Q: What are the two sequences?

A: The target is a secretion protein from Enterobacterales: MQRSLYLTFAALTLTLLTGCQHTAKIPQPPVATQLDQLSALLAGTQFLREHCSRTDIPGQDKLQRTALETAEQRGWNTRVADYQQLPAQTETRFQALLQDNTPENEKCATLNRSTARFIAQASAR

The starting binder is a nanobody: QVQLVESGGALVQPGGSLRLSCAASGFTVSTHYMRWYRQAPGKEREWVAGMNAKGARTSYEDSVKGRFTISRDDARNTVYLQMNSLKPEDTAVYYCNVFLSEQYWGQGTQVTVSS

A model of the two together, with the target as the first chain:
Amino acid sequence: MQRSLYLTFAALTLTLLTGCQHTAKIPQPPVATQLDQLSALLAGTQFLREHCSRTDIPGQDKLQRTALETAEQRGWNTRVADYQQLPAQTETRFQALLQDNTPENEKCATLNRSTARFIAQASAR
Amino acid sequence: QVQLVESGGALVQPGGSLRLSCAASGFTVSTHYMRWYRQAPGKEREWVAGMNAKGARTSYEDSVKGRFTISRDDARNTVYLQMNSLKPEDTAVYYCNVFLSEQYWGQGTQVTVSS
């Protein structure tokens, strides 16, 4: 009882100053747009790892977890059935990057810029 | 039905060589991006090598460049990974991979590099 009383007493001194914290919902793009954005990040980072010597980039499983966490932090519902398409859409975009005739060094430069924040998030986790 | 079957994993000494095979059925390897992955105990699966369908261009994870070579035999519908100058850190289960509307993996083949 005594050890529990210390914990409950400390909790009681943090009295209910926390009213309802209502954060305004961030406007949500359509789910198709959400998946387009996430698949572009995932395919771009995969290309950087496999073709641009960015072996410091975490593996695909960690990148996918980071993408879903990022989506949830934006208020997107990743549990809708459409999200099951994310791995397939990612691979389709990756295959398109492979087949694009743009010089590889130019692809690498563009993708390094567009994915930098996402890679930093994946690396910190 | 799509199937990938890896073989050729063994116990070898450091500095040794192995050739892994991935026999594919249900699709044509020459028209798809074929990959090798590996997974060491307690670690995440990591990409090792890839072979593009177009032009058969190859790419490698930095730690295996110059030591590993991905290739394919289109008549046998088989992808290979030639592994030379093996190191203890190459110890892993090696997986062949392809994407055909969904990911397909083989069962894996164990490579152990130990003295």

Numbering runs sequentially along each chain, with no antibody scheme. All structures and effects on binding here are a model's predictions, presumably reasonable, and none is a measurement.

Q: Where does the nanobody sit?

A: On a mostly helical surface, where the target's Phe94 and Leu98 offer hydrophobic contact amid many charged residues. The binder's CDR1 and CDR2 meet that pair and reach the target's Glu50, Glu91 and Glu104, while CDR3 lies against Ala88 and Glu91. The binder's framework joins in: Glu44 and Arg45 pair with the target's Arg65 and Asp61, and Trp47 rests on its Glu50.

Q: The opening round is p.Tyr33Val/p.Ser101Pro, in CDR1 and CDR3. What happens?

A: The modelled interaction gets weaker, so the starting design remains the baseline. The binder's Tyr33 hydrogen-bonds to the target's Glu50 and covers Phe94 and Leu98, while its Ser101 only grazes the target's Ala88. The variant has no reliable placement. Valine lacks tyrosine's reach and hydroxyl, and proline restricts the backbone, so either could be responsible.

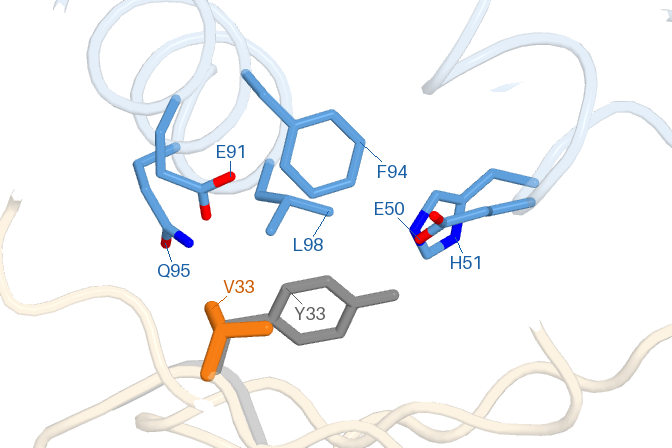
Here p.Tyr33Val is overlaid on the baseline pose, with the old side chain gray, the new one orange, and target residues including Glu50, Phe94 and Leu98 blue. Each close-up shows one of several predicted models, with close polar atoms joined by dashes; the text goes by what most predictions agree on, which may be fewer bonds.

Q: What about p.Tyr33Thr/p.Asn52Tyr, in CDR1 and CDR2?

A: This pair strengthens the modelled interaction and becomes the baseline. Where the binder's Asn52 touches just the target's Leu98, Tyr52 hydrogen-bonds to Glu50 and lies against His51, Phe94 and Leu98, much as Tyr33 does in the starting design. The smaller Thr33 hydrogen-bonds to the target's Gln95 instead. The binder's Arg35, Trp47 and Phe99 also gain contact with the target's Glu50, Arg49 and Pro87, respectively. Moving the aromatic ring seems to improve the fit, though the changes cannot be credited separately.

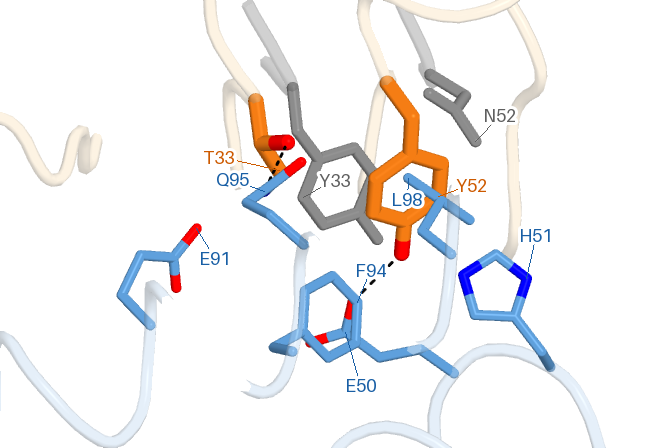
The changes p.Tyr33Thr/p.Asn52Tyr appear with the target's Glu50, His51, Phe94, Gln95 and Leu98.

Q: How does p.Arg35Tyr, in CDR1, fare?

A: The modelled interaction gets much weaker, and the baseline stays. The binder's Arg35 forms salt bridges with the target's Glu50 and Glu91; with tyrosine there, no trustworthy pose emerges. A neutral, rigid ring presumably cannot replace a flexible positive side chain between these carboxylates.

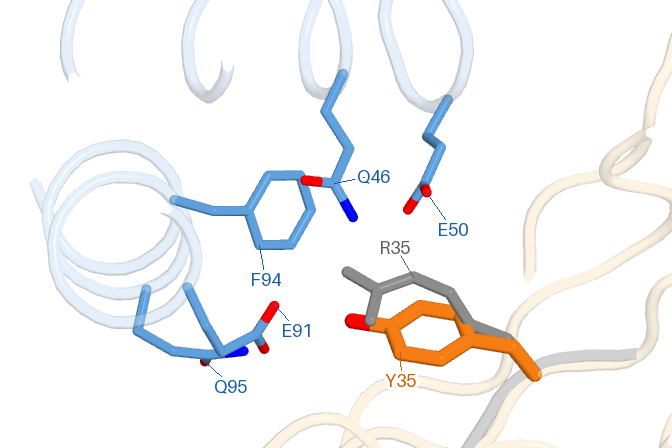
The change p.Arg35Tyr is overlaid on the baseline pose near the target's Glu50 and Glu91.

Q: And p.Thr33Arg/p.Tyr52Met?

A: They greatly weaken the modelled interaction and are dropped. The baseline links the binder's Thr33 to the target's Gln95 and its Tyr52 to Glu50, but the variant's position is uncertain. Methionine offers neither ring nor hydroxyl, and arginine may be too long for threonine's space.

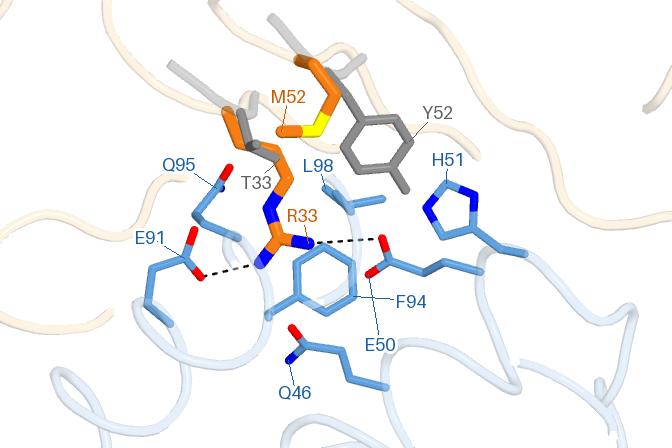
The changes p.Thr33Arg/p.Tyr52Met are shown with the target's Glu50, Phe94, Gln95 and Leu98.

Q: What comes of p.Tyr52Leu/p.Phe99Tyr, in CDR2 and CDR3?

A: A far weaker modelled interaction, leaving the baseline as it is. The binder's Phe99 rests on the target's Pro87, Ala88 and Glu91, and tyrosine would need extra room for its hydroxyl. Leu52 remains hydrophobic but cannot hydrogen-bond to the target's Glu50. With no dependable pose, these explanations remain guesses.

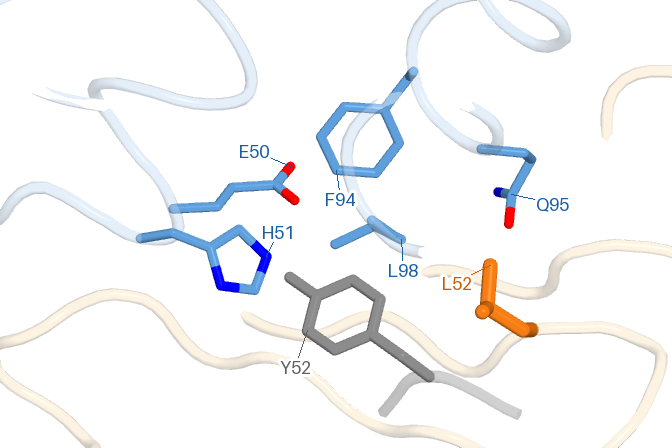
The change p.Tyr52Leu is drawn beside the target's Glu50, His51, Phe94 and Leu98.

Q: Suppose both positions stay aromatic, with p.Tyr52Phe/p.Phe99Trp?

A: The modelled interaction weakens sharply, and neither change is kept. The variant cannot be placed with confidence. The binder's Phe52 lacks the hydroxyl that meets the target's Glu50, and its bulkier Trp99 might crowd the target's Pro87 and Ala88.

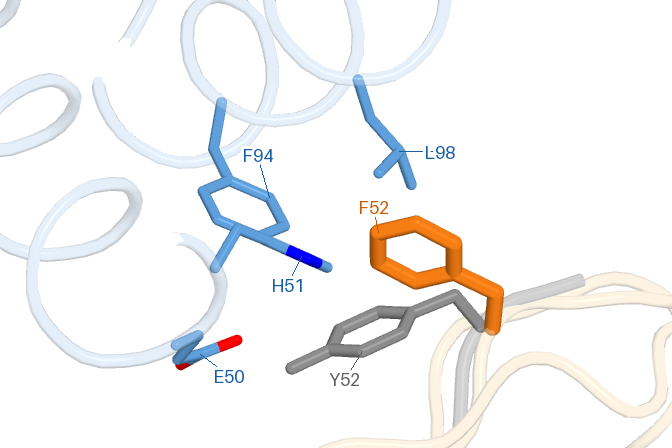
An overlay on the baseline pose shows p.Tyr52Phe with the target's Glu50, His51, Phe94 and Leu98.

Q: What does p.Tyr52Phe/p.Phe99Ile do?

A: It makes the modelled interaction weaker, so the baseline holds. This time there is a pose to inspect. The binder's Phe52 still touches the target's Leu98, but the bond to Glu50 and the packing on His51 and Phe94 are gone. Its Ile99 keeps the target's Pro87 and Glu91 and loses Ala88. The hydroxyl of Tyr52 may therefore help seat the whole ring.

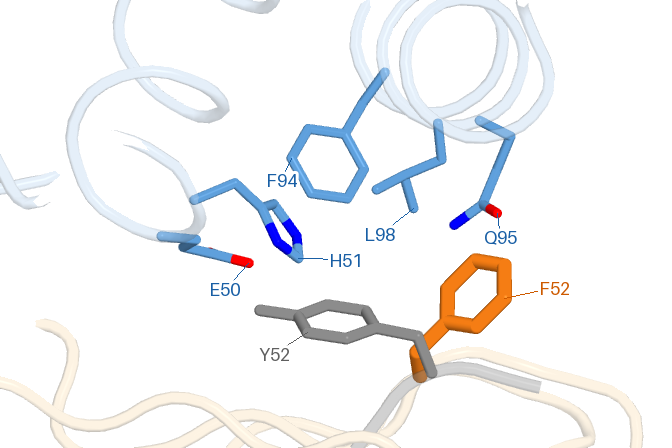
The change p.Tyr52Phe sits among the target's Glu50, His51, Phe94 and Leu98.

Q: How about p.Arg35Asn/p.Phe99Ala?

A: The modelled interaction becomes much weaker, and the pair is discarded. No convincing pose remains. The binder's Asn35 is short and uncharged, so it cannot supply arginine's salt bridges to the target's Glu50 and Glu91. Its Ala99 probably also leaves a gap over the target's Pro87.

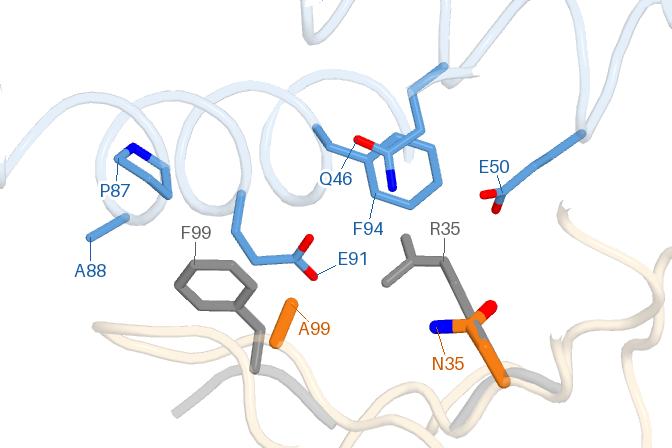
The changes p.Arg35Asn/p.Phe99Ala are laid on the baseline pose by the target's Glu50, Pro87, Ala88 and Glu91.

Q: What is the effect of p.Ser59Asn, in CDR2?

A: It weakens the modelled interaction and is not carried forward. Serine and asparagine both hydrogen-bond to the backbone of the target's Glu50, and the binder's Gln103 even gains a hydrogen bond to the target's Gln60. The contacts do not explain the decline.

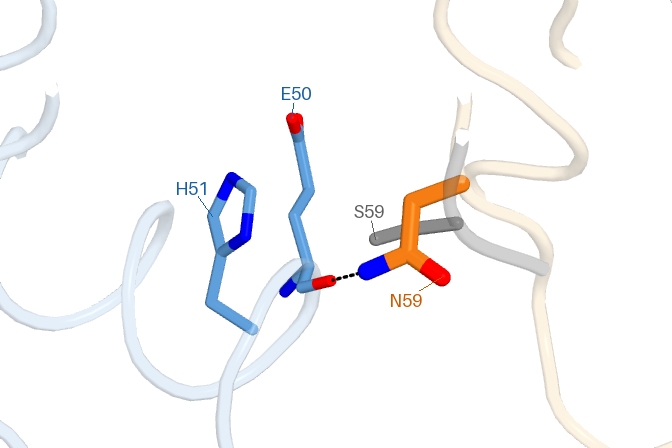
The change p.Ser59Asn is shown next to the target's Glu50 and His51.

Q: And p.Tyr52Asn/p.Phe99Asp?

A: Here the modelled interaction is far weaker, so the baseline is unchanged. The variant finds no clear pose. Restoring the binder's Asn52 while keeping Thr33 leaves neither position with a ring to cover the target's Phe94 and Leu98. Asp99 also replaces a hydrophobic contact with a negative charge that the target's Glu91 would likely repel.

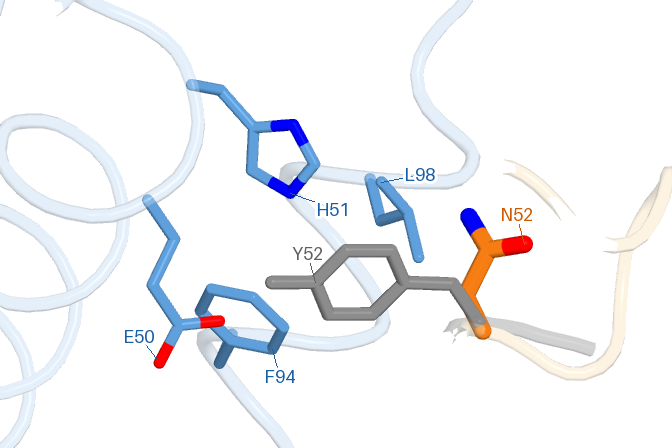
The change p.Tyr52Asn is superimposed on the baseline pose near the target's Glu50, His51, Phe94 and Leu98.

Q: What happens with p.Thr33Tyr/p.Phe99Asn?

A: The modelled interaction loses a great deal of strength, and both changes are set aside. The pose becomes unreliable. The binder's Tyr33, in place of the threonine bonded to the target's Gln95, may now compete with Tyr52 for the same surface. Alternatively, its polar Asn99 may be a poor partner for the target's Pro87 and Ala88.

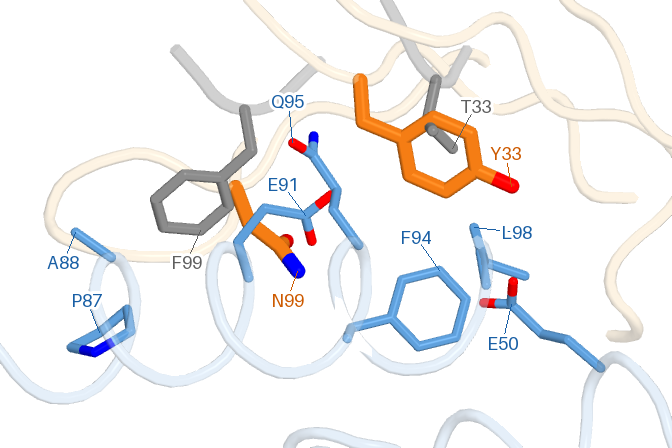
The changes p.Thr33Tyr/p.Phe99Asn appear with the target's Glu50, Pro87, Ala88, Glu91, Phe94 and Gln95.

Q: How does p.Ser101Asn, in CDR3, turn out?

A: The modelled interaction gets stronger, making this the new baseline. The binder's Ser101 just brushes the target's Ala88, and Asn101 has no consistent target contact. The binder's Arg35 even loses its salt bridge to the target's Glu91. An effect on loop shape is conceivable, but the contacts do not account for the gain.

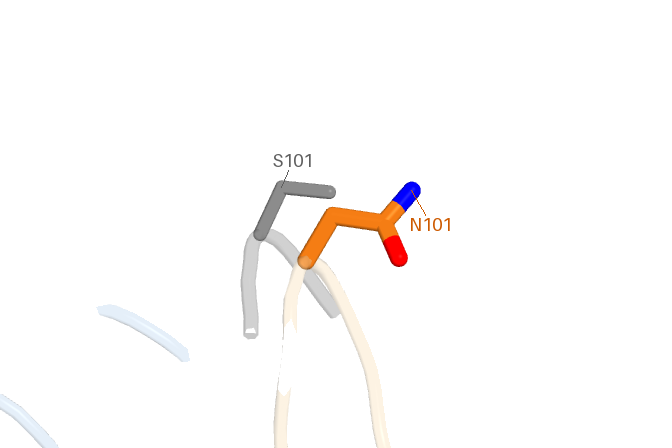
The change p.Ser101Asn is shown with no target residue near enough to draw.

Q: What about p.Tyr52Arg/p.Phe99Lys?

A: They leave the modelled interaction much weaker and are not retained. Positive charges might seem suited to the target's Glu50 and Glu91, yet no credible pose results. The binder's Tyr52 and Phe99 also pack against the target's Phe94 and Pro87, respectively, and flexible charged chains may fill those spaces poorly.

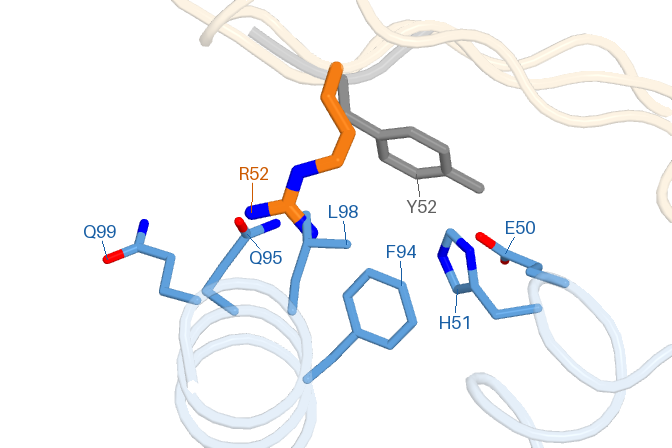
The change p.Tyr52Arg is overlaid on the baseline pose beside the target's Glu50, His51, Phe94 and Leu98.

Q: And p.Tyr52Phe on its own?

A: That weakens the modelled interaction greatly, so tyrosine stays. Removing just the binder's hydroxyl is enough to make the pose uncertain, which suggests that its hydrogen bond to the target's Glu50 matters. The earlier variant with Phe52 and Ile99 does keep a pose, so the size of the penalty apparently depends on the rest of the binder.

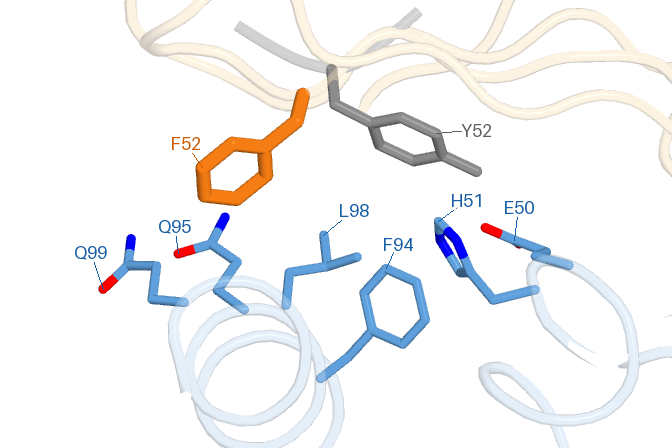
The change p.Tyr52Phe is drawn with the target's Glu50, His51, Phe94 and Leu98.

Q: What follows from p.Arg35His/p.Tyr52Asn?

A: A large weakening of the modelled interaction, with the baseline retained. The binder's Arg35 and Tyr52 both engage the target's Glu50, and the variant has no well-defined pose. Histidine is shorter than arginine and mostly neutral, while asparagine lacks tyrosine's reach, so Glu50 probably loses both partners.

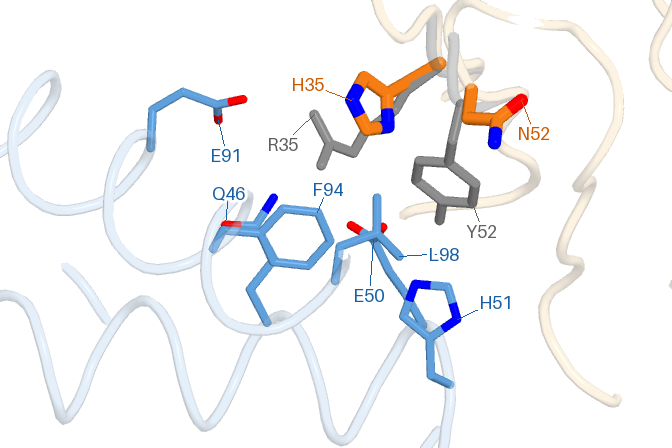
The changes p.Arg35His/p.Tyr52Asn are placed on the baseline pose around the target's Glu50, His51, Glu91 and Phe94.

Q: How does p.Tyr52Glu/p.Arg57Tyr, both in CDR2, do?

A: The modelled interaction is again far weaker, and the pair is left behind. The binder's Arg57 hydrogen-bonds to the target's His51, touches Leu98 and forms a salt bridge with Glu104, which tyrosine cannot do. Its Glu52 would put a negative charge beside the target's Glu50. Either might explain why the variant cannot be reliably positioned.

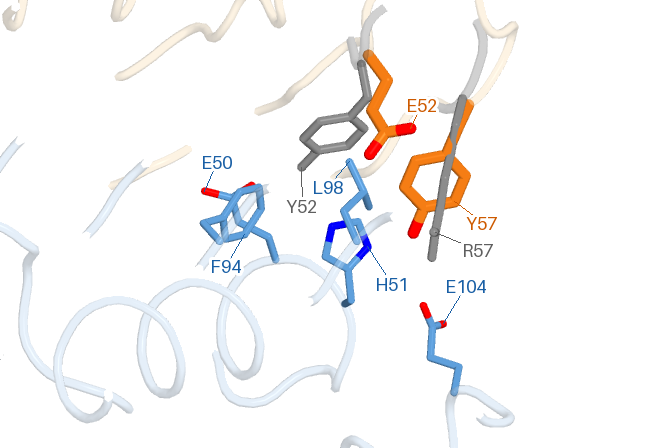
The changes p.Tyr52Glu/p.Arg57Tyr are overlaid on the baseline pose with the target's Glu50, His51, Leu98 and Glu104.

Q: What about p.Phe99Thr/p.Gln103Arg, both in CDR3?

A: The modelled interaction gets much stronger, and this becomes the baseline. The binder's Gln103 scarcely reaches the target's Gln60, whereas Arg103 forms a salt bridge with Asp61 and a hydrogen bond with Gln64. Its Thr99 gives up the target's Ala88 but still packs against Pro87 and Glu91. Elsewhere, the binder's Arg35 regains its salt bridge to the target's Glu91, and its Asp62 stops packing on the target's Thr55. Arginine's length and charge plausibly help, but neither change is tested alone.

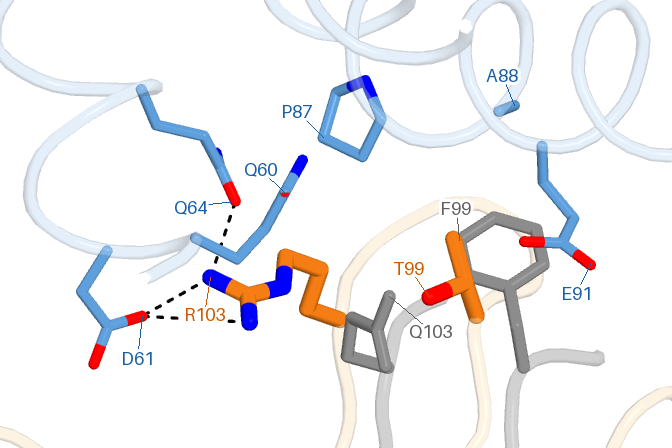
The changes p.Phe99Thr/p.Gln103Arg appear with the target's Asp61, Gln64, Pro87 and Glu91.

Q: Which design is best overall?

A: That one, carrying p.Tyr33Thr/p.Asn52Tyr/p.Phe99Thr/p.Ser101Asn/p.Gln103Arg. Its modelled interaction is far stronger than the starting design's, and its interface is confidently predicted.

Its sequence is: QVQLVESGGALVQPGGSLRLSCAASGFTVSTHTMRWYRQAPGKEREWVAGMYAKGARTSYEDSVKGRFTISRDDARNTVYLQMNSLKPEDTAVYYCNVTLNERYWGQGTQVTVSS

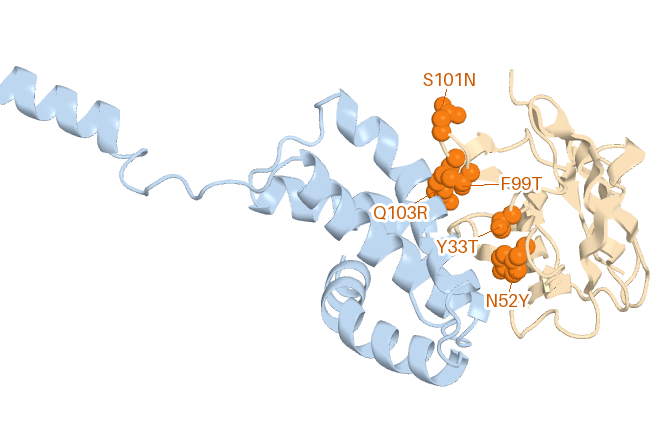
The whole final complex shows the target in pale blue, the binder in pale orange, and side chains that differ from the start as orange spheres.

Q: What does this target want from a binder?

A: The predictions favor a tyrosine at binder position 52, bonding to the target's Glu50 while covering His51, Phe94 and Leu98, with a small polar threonine at 33 reaching Gln95. Around that center they favor arginines facing the target's acids: binder Arg35 for Glu50 and Glu91, Arg57 for Glu104, and Arg45 and Arg103 for Asp61. Single changes support Tyr52, Arg35, Ser59 and Asn101; the other preferences rest on paired changes or contacts alone.

Binder position 99 needs to pack on the target's Pro87 and Glu91, which threonine manages without a ring, at least alongside Arg103. The predictions argue against removing the binder's Tyr52 hydroxyl, giving up Arg35 or swapping Ser59 for asparagine. More tentatively, they discourage bulk at 33 beside Tyr52, and charged side chains at 52 or 99.